Design review: a nanobody against the thioesterase THEM4

The target is acyl-coenzyme A thioesterase THEM4 from Fibrobacterota, possibly one domain of the full protein, and the binder is a nanobody; residues are numbered sequentially along each chain as shown.

Target sequence: MRPLMHEPYPAGDLQLDRPAFIPKDSGNSPLELNRRRLRDIYHSGCLFNCHIPWLNFHFDDSGILHGVFTCNESGQGYDNMVHGGVIAAIIDASMAQCLMGHGIVGYTTDLSIKYRKPVLIDTKTELKTSIEEVNIGVLYSMKCEILQSRKLVAHATGRFYKTK

Starting nanobody, the first baseline: QVQLVESGGGLVQAGDSLRLSCAASGLTSNNYNMGWFRQAPGREREFVASINLAVGSTYGTDSVKGRFAISRDNAKNTMYLQMNSLKPEDTAVYYCAAVRLGHYIYDAEYWGQGTQVTVSS

Computed backbone of the complex, before any changes:
């Protein structure tokens, strides 16, 4: 399977789009350690762990999950557009990863996506995913926003039922 | 009306410990991030640590990592900052902040008035 995303630029090359949302230390926070641990236990064979390794996530100081990536033509739907199903899979993965950083493992119960503008291939794409609400300790409402060129191109809500 | 009230500040010697408290009143749910900021004289306010009240997850800045721990008591709507091995450079006014989940703690809706911590050498 060809990767759905471009590999990161090599060190010393053009770093014009360094993510502004990522703190200097993204590797050892409790959220990041939890995310990696639970991912490795419960998602070791996940599409985004095994086959799309360039989708990297990082938490900020508020526990919001960020991602920066660029989809290539392997994820294309219509000409020059990322397939809506690929965007949905990325959004769902980001919600699950956000919860795992917060120590929660759960199943998606619903996902609602609004595609506001074409999501273009070969274009820097930014993602923000957060917990919006926790109900009765087991139902987690999630929010995700997708930006390209500083414009909101898609956003989503989803709910997850805690299993662990 | 949401109010945040800090307490527990004071004058201590280097190496001592202090525990700050932030009592929150008027919160209708645990769907908030809460955090501590500090501001030393002549410096900008800086982030110290935060906690998600709904799930209990925490984050703390590198400068205090291993010395400060943030925690909560949801039964009392109170957040704590345990400060160990205090250094003179920890001298600052410490502020409590709160924001709804999904928003940046730096854009907090609610702020306390602050409590002074002074660490002498």

The structures and binding effects described here are all computed; they are plausible, but nothing has been measured.

The first mutant carries L101I and I105L, both in CDR3. Its modelled interface deteriorates, and the baseline stays as it is. I101 does well by itself: it keeps L101's packing against the target's I131 and E132 and adds E133. The losses lie further along the loop. In the baseline, the backbone of I105 hydrogen-bonds to the target's S62, whereas L105 only grazes that residue. Y106, itself unchanged, loses both its hydrogen bond to D61 and its packing there. Leucine's different shape at 105 may shift this stretch of the loop, though the pair doesn't prove it.

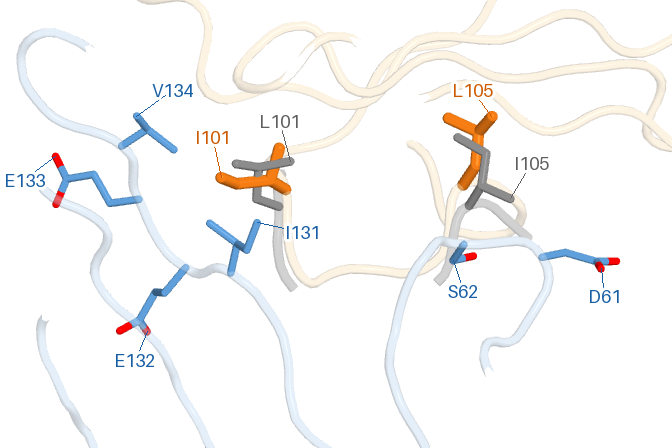
L101I and I105L in CDR3, with the old side chains in gray, the new ones in orange and target residues including S62, I131, E132 and E133 in blue. Each close-up shows one of several predicted models, with close polar atoms joined by dashes; only those that persist from model to model count as bonds in the text.

N33L in CDR1 is combined with N52L in CDR2. This mutant underperforms the baseline in silico by a wide margin and is dropped. The side chain of N33 hydrogen-bonds to the backbone of the target's S62, while N52 makes only light contact with H102 and I131. With both leucines in place, the model no longer finds a clear placement for the binder. Leucine can't replace asparagine's hydrogen bond, but whether that loss or the change at 52 matters more is left open.

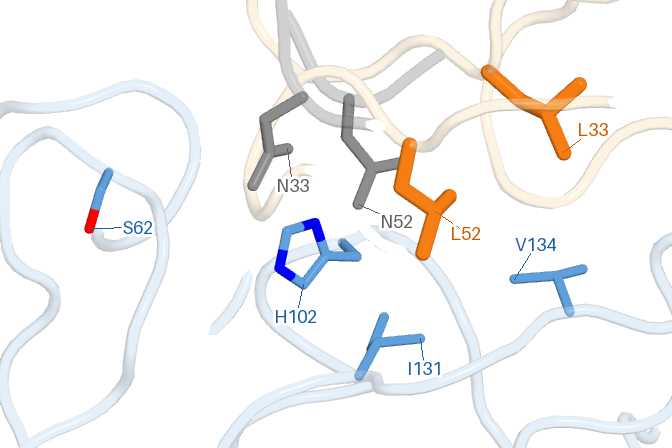
N33L and N52L near the target's S62, H102, I131 and V134.

Two neighbours in CDR2 change together: S57N and T58H. The predicted interface deteriorates badly, so the baseline is kept. S57 is a small residue that both hydrogen-bonds to and packs against the target's H102, while T58 brushes P30 and L31. Neither new side chain can be placed with confidence. Asparagine is still polar, so the trouble may be size: both replacements are bulkier than what they replace.

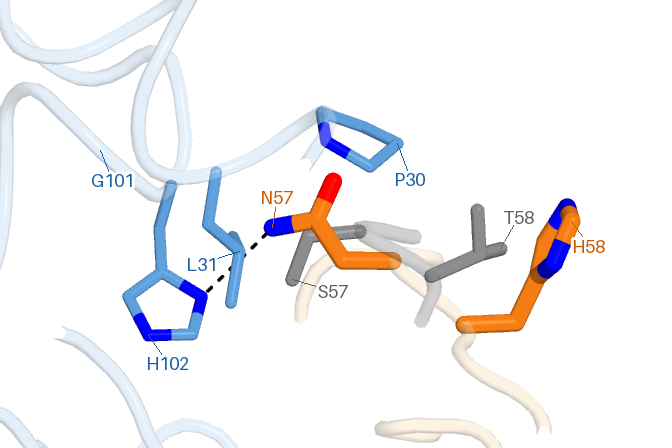
S57N and T58H beside the target's P30, L31, G101 and H102.

The mutant S57Y + L101S + H103R + Y106G spreads its changes over CDR2 and CDR3. It falls far short of the baseline in the modelling and is not carried forward. The baseline has S57 on the target's H102, L101 against I131 and E132, H103 lightly touching S62 and I64, and Y106 both packed on and hydrogen-bonded to D61. None of these contacts can be confirmed in the mutant. Glycine has no side chain with which to keep Y106's role, which probably contributes, but four simultaneous changes can't be told apart.

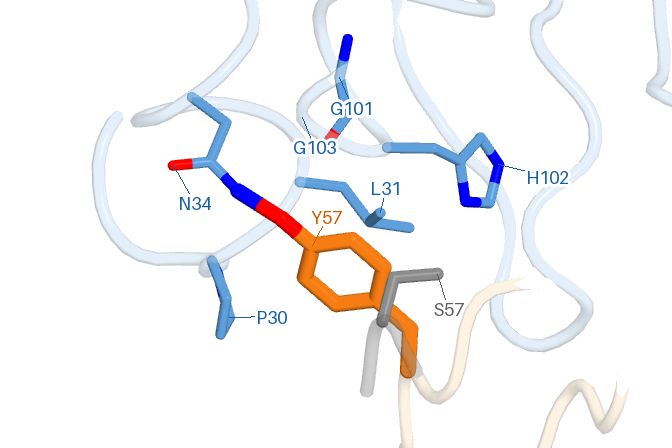
S57Y in CDR2, with the target's P30, L31, G101 and H102 among the residues drawn.

N31D in CDR1 is paired with Y59V in CDR2. The mutant is predicted to be much weaker than the baseline, which remains in place. N31 packs against the target's E133, and its side chain hydrogen-bonds to the backbone of V134; Y59 lies over S29 and D61. The model gives no dependable position for either replacement. An aspartate at 31 would bring a negative charge close to the negative E133, a likely source of repulsion, while valine at 59 gives up an aromatic ring.

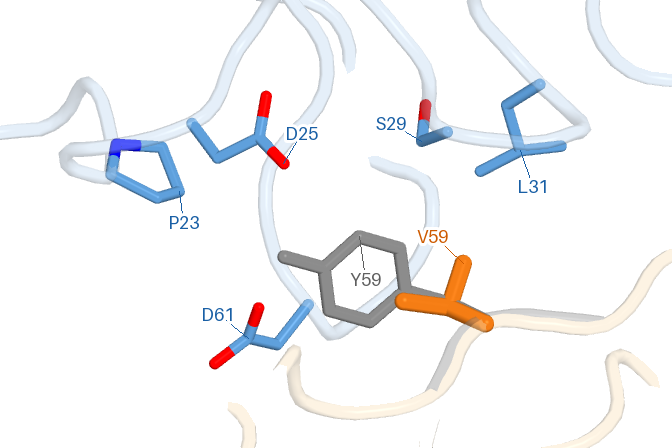
Y59V laid onto the earlier design's pose, near the target's P23, D25, S29, L31 and D61.

V55K in CDR2 and L101Y in CDR3 are made together. In silico the mutant underperforms heavily, and the baseline stands. V55 packs on the target's H102, and L101 sits against I131 and E132. Both are compact hydrophobic residues, and both give way to longer side chains whose placement the model leaves unresolved. Crowding is a reasonable inference, though the pair doesn't show which position suffers.

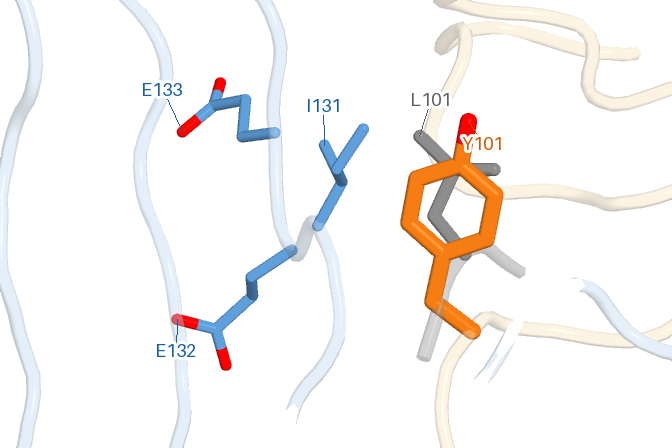
L101Y laid onto the earlier design's pose, beside the target's I131, E132 and E133.

This mutant replaces two tyrosines, through Y59K and Y104H. Its modelled interface is far worse than the baseline's, and neither change is kept. Y59 packs on the target's S29 and D61. Y104 packs on D60, I64 and H66 and hydrogen-bonds to K128. A lysine near D61 might look attractive on charge alone, yet no confident arrangement emerges. Perhaps the charge doesn't repay the loss of tyrosine's broad aromatic surface, although the change at 104 could equally be responsible.

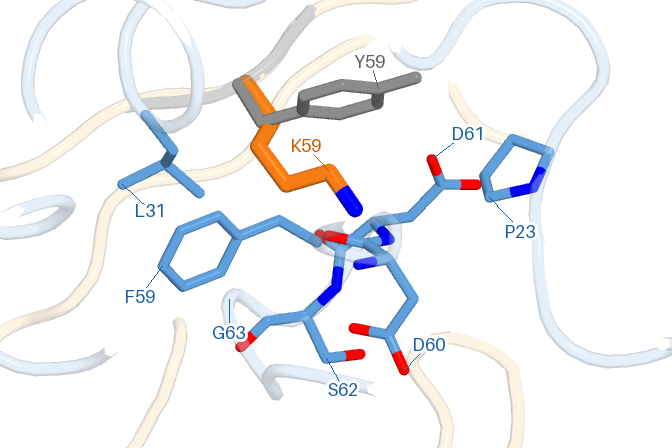
Y59K laid onto the earlier design's pose, with the target's P23, D60 and D61 among the residues drawn.

Four changes come together here: N52F, A54P and V55T in CDR2, and L101I in CDR3. The mutant outperforms the baseline in silico, and all four are carried forward into a new baseline. F52 packs firmly on the target's H102 and I131, where N52 had only light contact. P54 keeps A54's packing on V134, T55 reaches I104 as well as H102, and I101 adds E133 to I131 and E132. In exchange, S57 loses its packing on H102. Phenylalanine's large hydrophobic ring plausibly suits I131, but the gain belongs to the set, not to any one member. L101I was also part of the first, weaker mutant, so its presence here shows that it is tolerated in this setting.

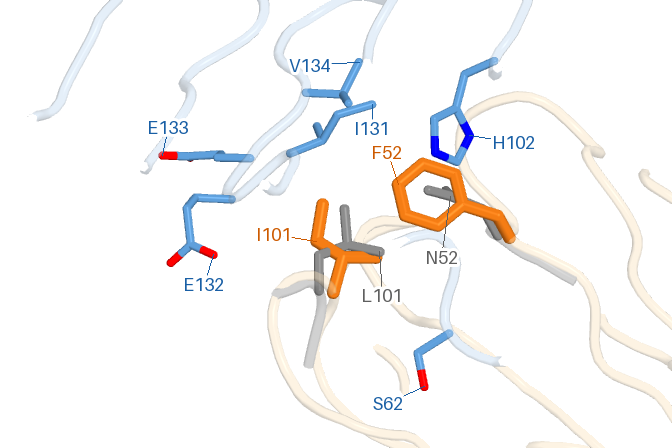
N52F and L101I near the target's H102, I131, E132 and E133.

N33G in CDR1 joins G102N in CDR3. The predicted interface deteriorates sharply, and the new baseline is retained. N33 contributes its side-chain hydrogen bond to the backbone of the target's S62, which glycine can't make. G102 touches the target through its backbone alone, in a hydrogen bond with the backbone of I131. Neither contact can be confirmed in the mutant. A side chain at 102 may get in the way of that close backbone approach, but the effect of N33G isn't separated from it.

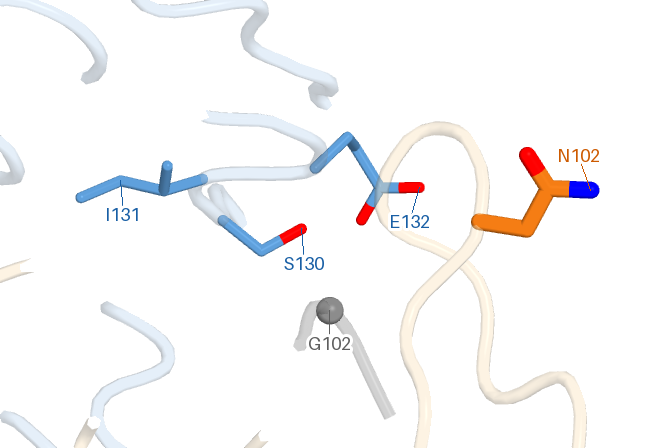
G102N laid onto the earlier design's pose, beside the target's S130, I131 and E132.

H103K and E109Q both fall in CDR3. The modelled interface improves, and both changes pass into the baseline. The contacts barely explain why. K103 touches the target's S62 and I64 as lightly as H103 did, and residue 109 has no steady contact before or after. The one visible gain is elsewhere, where N33 now packs on S62. Together the changes make the binder more positive, which may suit a target surface containing D60, D61, E132 and E133, but no new contact demonstrates this.

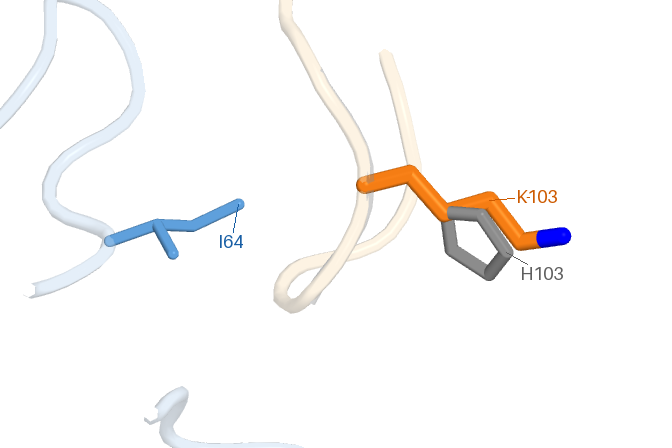
H103K near the target's I64.

N33I in CDR1 is combined with V99G at the start of CDR3. This mutant outperforms the baseline in silico, and I33 and G99 are carried forward. I33 still packs on the target's S62 but gives up the hydrogen bond that N33's side chain made to that residue's backbone. Residue 99 has no steady contact in either version. Elsewhere, T55 gains a hydrogen bond to H102, while I105 loses its packing on D61. With gains and losses so mixed, the contacts don't fully account for the improvement. Isoleucine's hydrophobic bulk may fit well against S62, but V99G could also contribute indirectly.

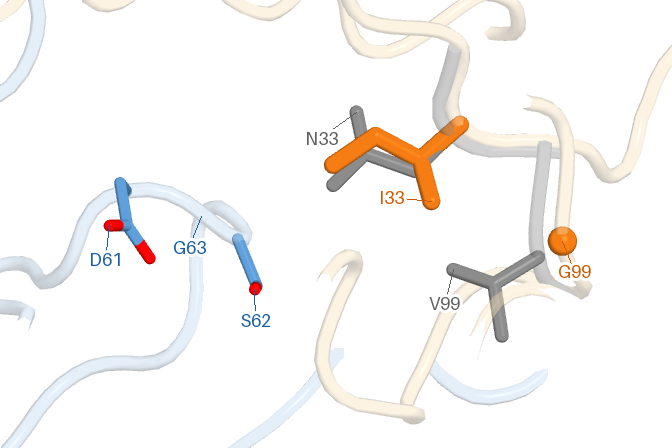
N33I and V99G, with the target's D61, S62 and G63.

S57L in CDR2 is made alongside Y104R in CDR3. The mutant is predicted to be far weaker, and the baseline is unchanged. S57 now packs on the target's L31 and H102 and hydrogen-bonds to H102; L57 instead leans on P30 and L31 and loses H102 altogether. Y104 packs on F21 and I64, whereas R104 merely skims S62 and I64. Nearby, T55 loses its contacts with H102, and Y59 no longer packs on D60. Leucine can't form serine's hydrogen bond, a likely part of the cost, but R104 may matter as much.

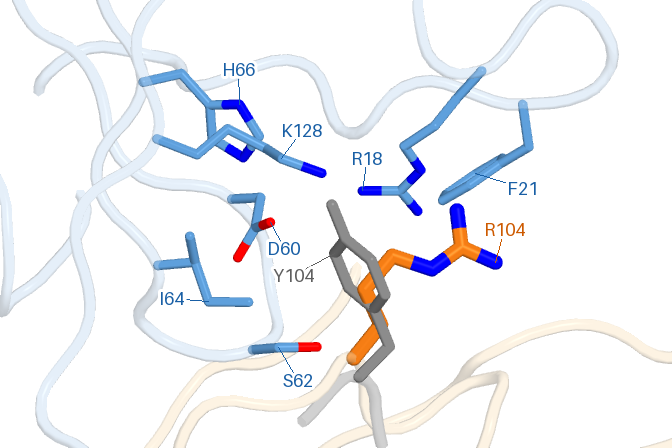
Y104R in CDR3, with the target's F21, D60, I64, H66 and K128 among the residues drawn.

Positions 59 and 104 change together again, this time as Y59R and Y104I. In silico the mutant underperforms by a large margin, and the baseline holds. The result is instructive because R59 looks busy. It forms a salt bridge with the target's D61, hydrogen bonds to S26 and to the backbones of F59 and D60, and packs on D60 and D61. It does, however, lose Y59's contacts with P23 and S29. I104 only skims S62 and I64, where Y104 packed on F21 and I64, and Y106 loses its packing on F21. A hydrophobic side chain without an aromatic ring may not be enough at 104. In any case, the added polar contacts at 59 don't rescue the pair.

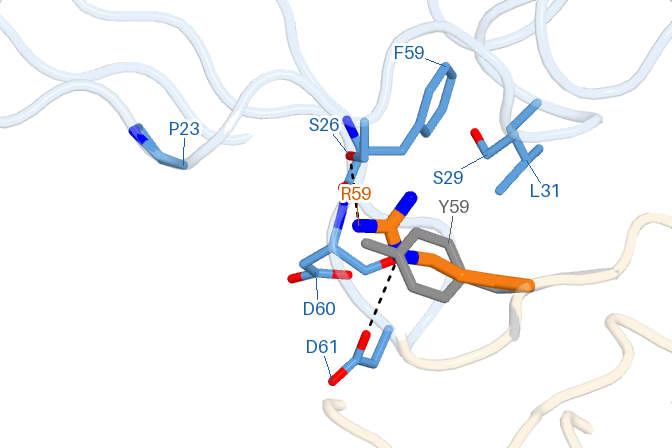
Y59R in CDR2, near the target's P23, S26, F59, D60 and D61.

F52W and S57E both sit in CDR2. The modelled interface deteriorates severely, so F52 and S57 remain. F52 packs on the target's H102 and I131, and S57 contacts L31 and H102, including a hydrogen bond to H102. The model can't settle either new side chain. Tryptophan keeps the aromatic character but is larger than phenylalanine, and glutamate is larger than serine, so lack of room is a fair inference for the pair.

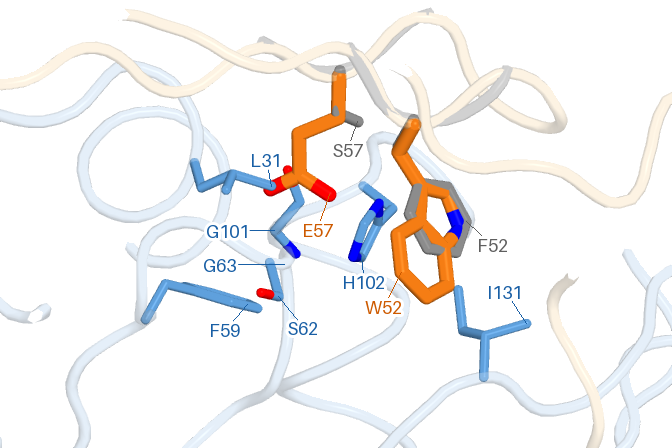
F52W and S57E laid onto the earlier design's pose, with the target's L31, H102 and I131 among the residues drawn.

The changes in this mutant are I33H in CDR1 and I101W in CDR3. It scores well below the baseline in the predictions and is set aside. I33 packs on the target's S62, and I101 lies against I131, E132 and E133. Both contacts become uncertain. Tryptophan is much larger than isoleucine and may not fit at 101, while histidine swaps a hydrophobic side chain for a polar one at 33; the two effects can't be separated.

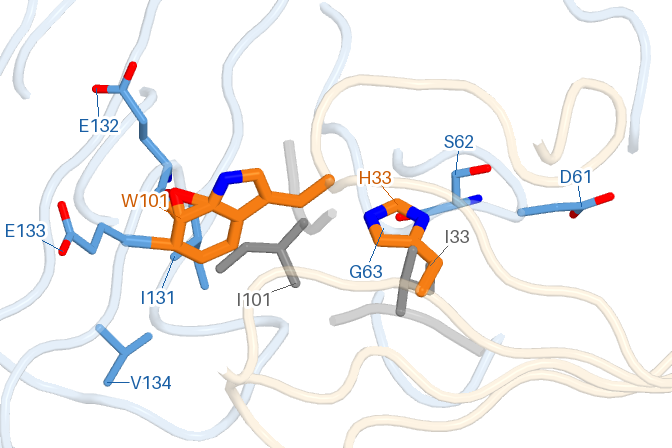
I33H and I101W, with the target's S62, I131, E132 and E133 among the residues drawn.

S50M and P54Y are another CDR2 pair. The mutant is predicted to do far worse than the baseline, which keeps S50 and P54. The side chain of S50 hydrogen-bonds to the backbone of the target's D61, and P54 packs on V134. No reliable pose supports either replacement. Methionine lacks the hydroxyl group that serine offers, a probable loss, though the bulk of Y54 may also contribute.

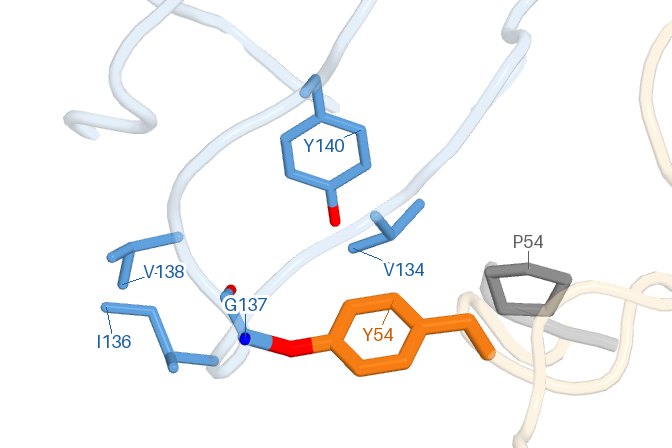
P54Y near the target's V134, I136, G137, V138 and Y140.

I33P, F52L, Y59E and Y106K together alter all three CDRs. The modelled interface collapses relative to the baseline, and none of the four is kept. The baseline contacts at stake are I33 on the target's S62, F52 on H102 and I131, Y59 on P23, S29, D60 and D61, and Y106 on F21 and D61, with a hydrogen bond to D61. None is confidently retained. Glutamate at 59 would face the negative D60 and D61, so repulsion is likely, but it is only one change among four.

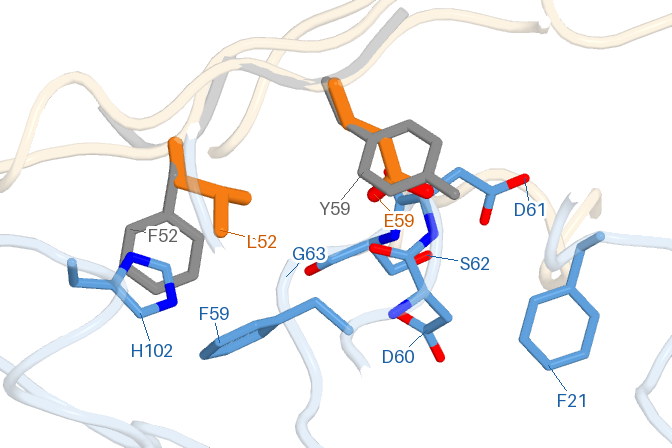
F52L and Y59E laid onto the earlier design's pose, with the target's D60, D61 and H102 among the residues drawn.

F52M is joined by three consecutive changes in CDR3: Y104T, I105W and Y106W. The mutant underperforms the baseline in silico by a wide margin and is not adopted. F52 packs on the target's H102 and I131, and Y104 on F21 and I64. The backbone of I105 hydrogen-bonds to S62, while Y106 packs on F21 and D61 and hydrogen-bonds to D61. The model can't place the altered residues with confidence. M52 and T104 both remove aromatic rings from hydrophobic contacts, a plausible weakness, but the tryptophans may do harm of their own.

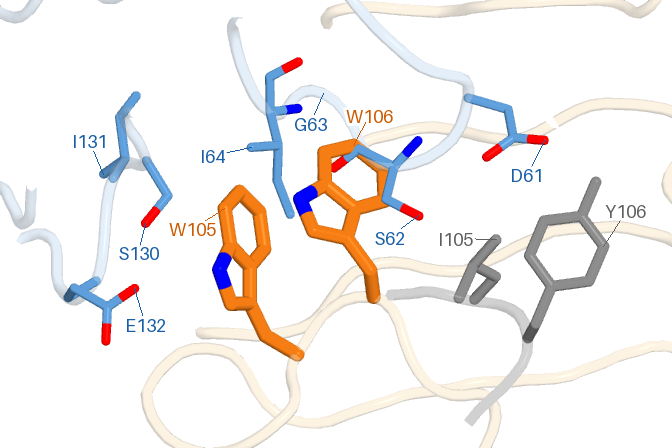
I105W and Y106W laid onto the earlier design's pose, with the target's D61, S62, I64 and I131 among the residues drawn.

The best design overall is the N33I + V99G mutant, which also carries N52F, A54P, V55T, L101I, H103K and E109Q. It is predicted to be far better than the starting nanobody, with a confidently modelled interface.

Final nanobody: QVQLVESGGGLVQAGDSLRLSCAASGLTSNNYIMGWFRQAPGREREFVASIFLPTGSTYGTDSVKGRFAISRDNAKNTMYLQMNSLKPEDTAVYYCAAGRIGKYIYDAQYWGQGTQVTVSS

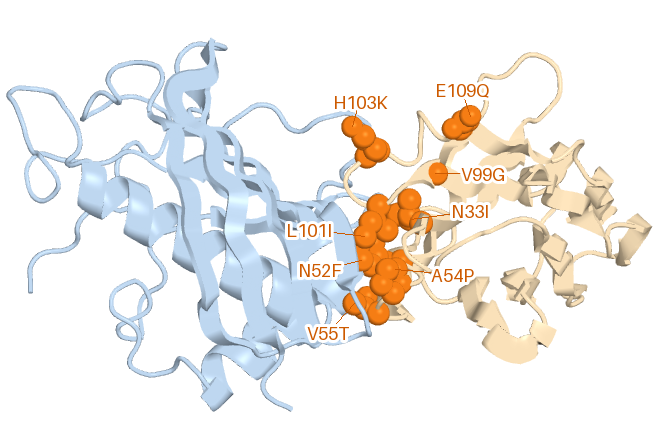
The whole final complex, with the target in pale blue, the binder in pale orange and the side chains that differ from the start as orange spheres.

What the predictions favor against this target is a mostly hydrophobic and aromatic surface, with small polar residues at a few exact points. In CDR2, F52 covers H102 and I131; leucine, methionine and tryptophan there appear only in failed combinations. P54 packs on V134, and T55 serves H102 and I104. S50 and S57 should stay small and able to hydrogen-bond, to the backbone of D61 and to H102 respectively. Every replacement tried at 57 is larger, and every mutant containing one does far worse.

Tyrosine is the safest choice at 59, 104 and 106, where it meets the stretch from P23 to D61, the F21 and I64 pair, and F21 with D61. Charged residues at 59 fail with either sign, even when arginine gains a salt bridge. In CDR3, position 101 wants a mid-sized hydrophobic residue against I131, E132 and E133, with isoleucine preferred; serine, tyrosine and tryptophan all sit in failed mutants. G102 and I105 are best left alone, since both hold the target through their backbones.

In CDR1, N31 is worth keeping for E133 and the backbone of V134, and an acid there is a poor prospect. Isoleucine is favored at 33, although leucine, glycine, histidine and proline all accompany large losses, so hydrophobicity alone is not the rule. The benefits of K103, Q109 and G99 remain unexplained by contacts.

Nearly all of this evidence comes from combined changes. The things to avoid are therefore bulk at 57 and 101, loss of the tyrosines, and acids facing D60, D61 or E133, each held as a strong suspicion until single changes are tested.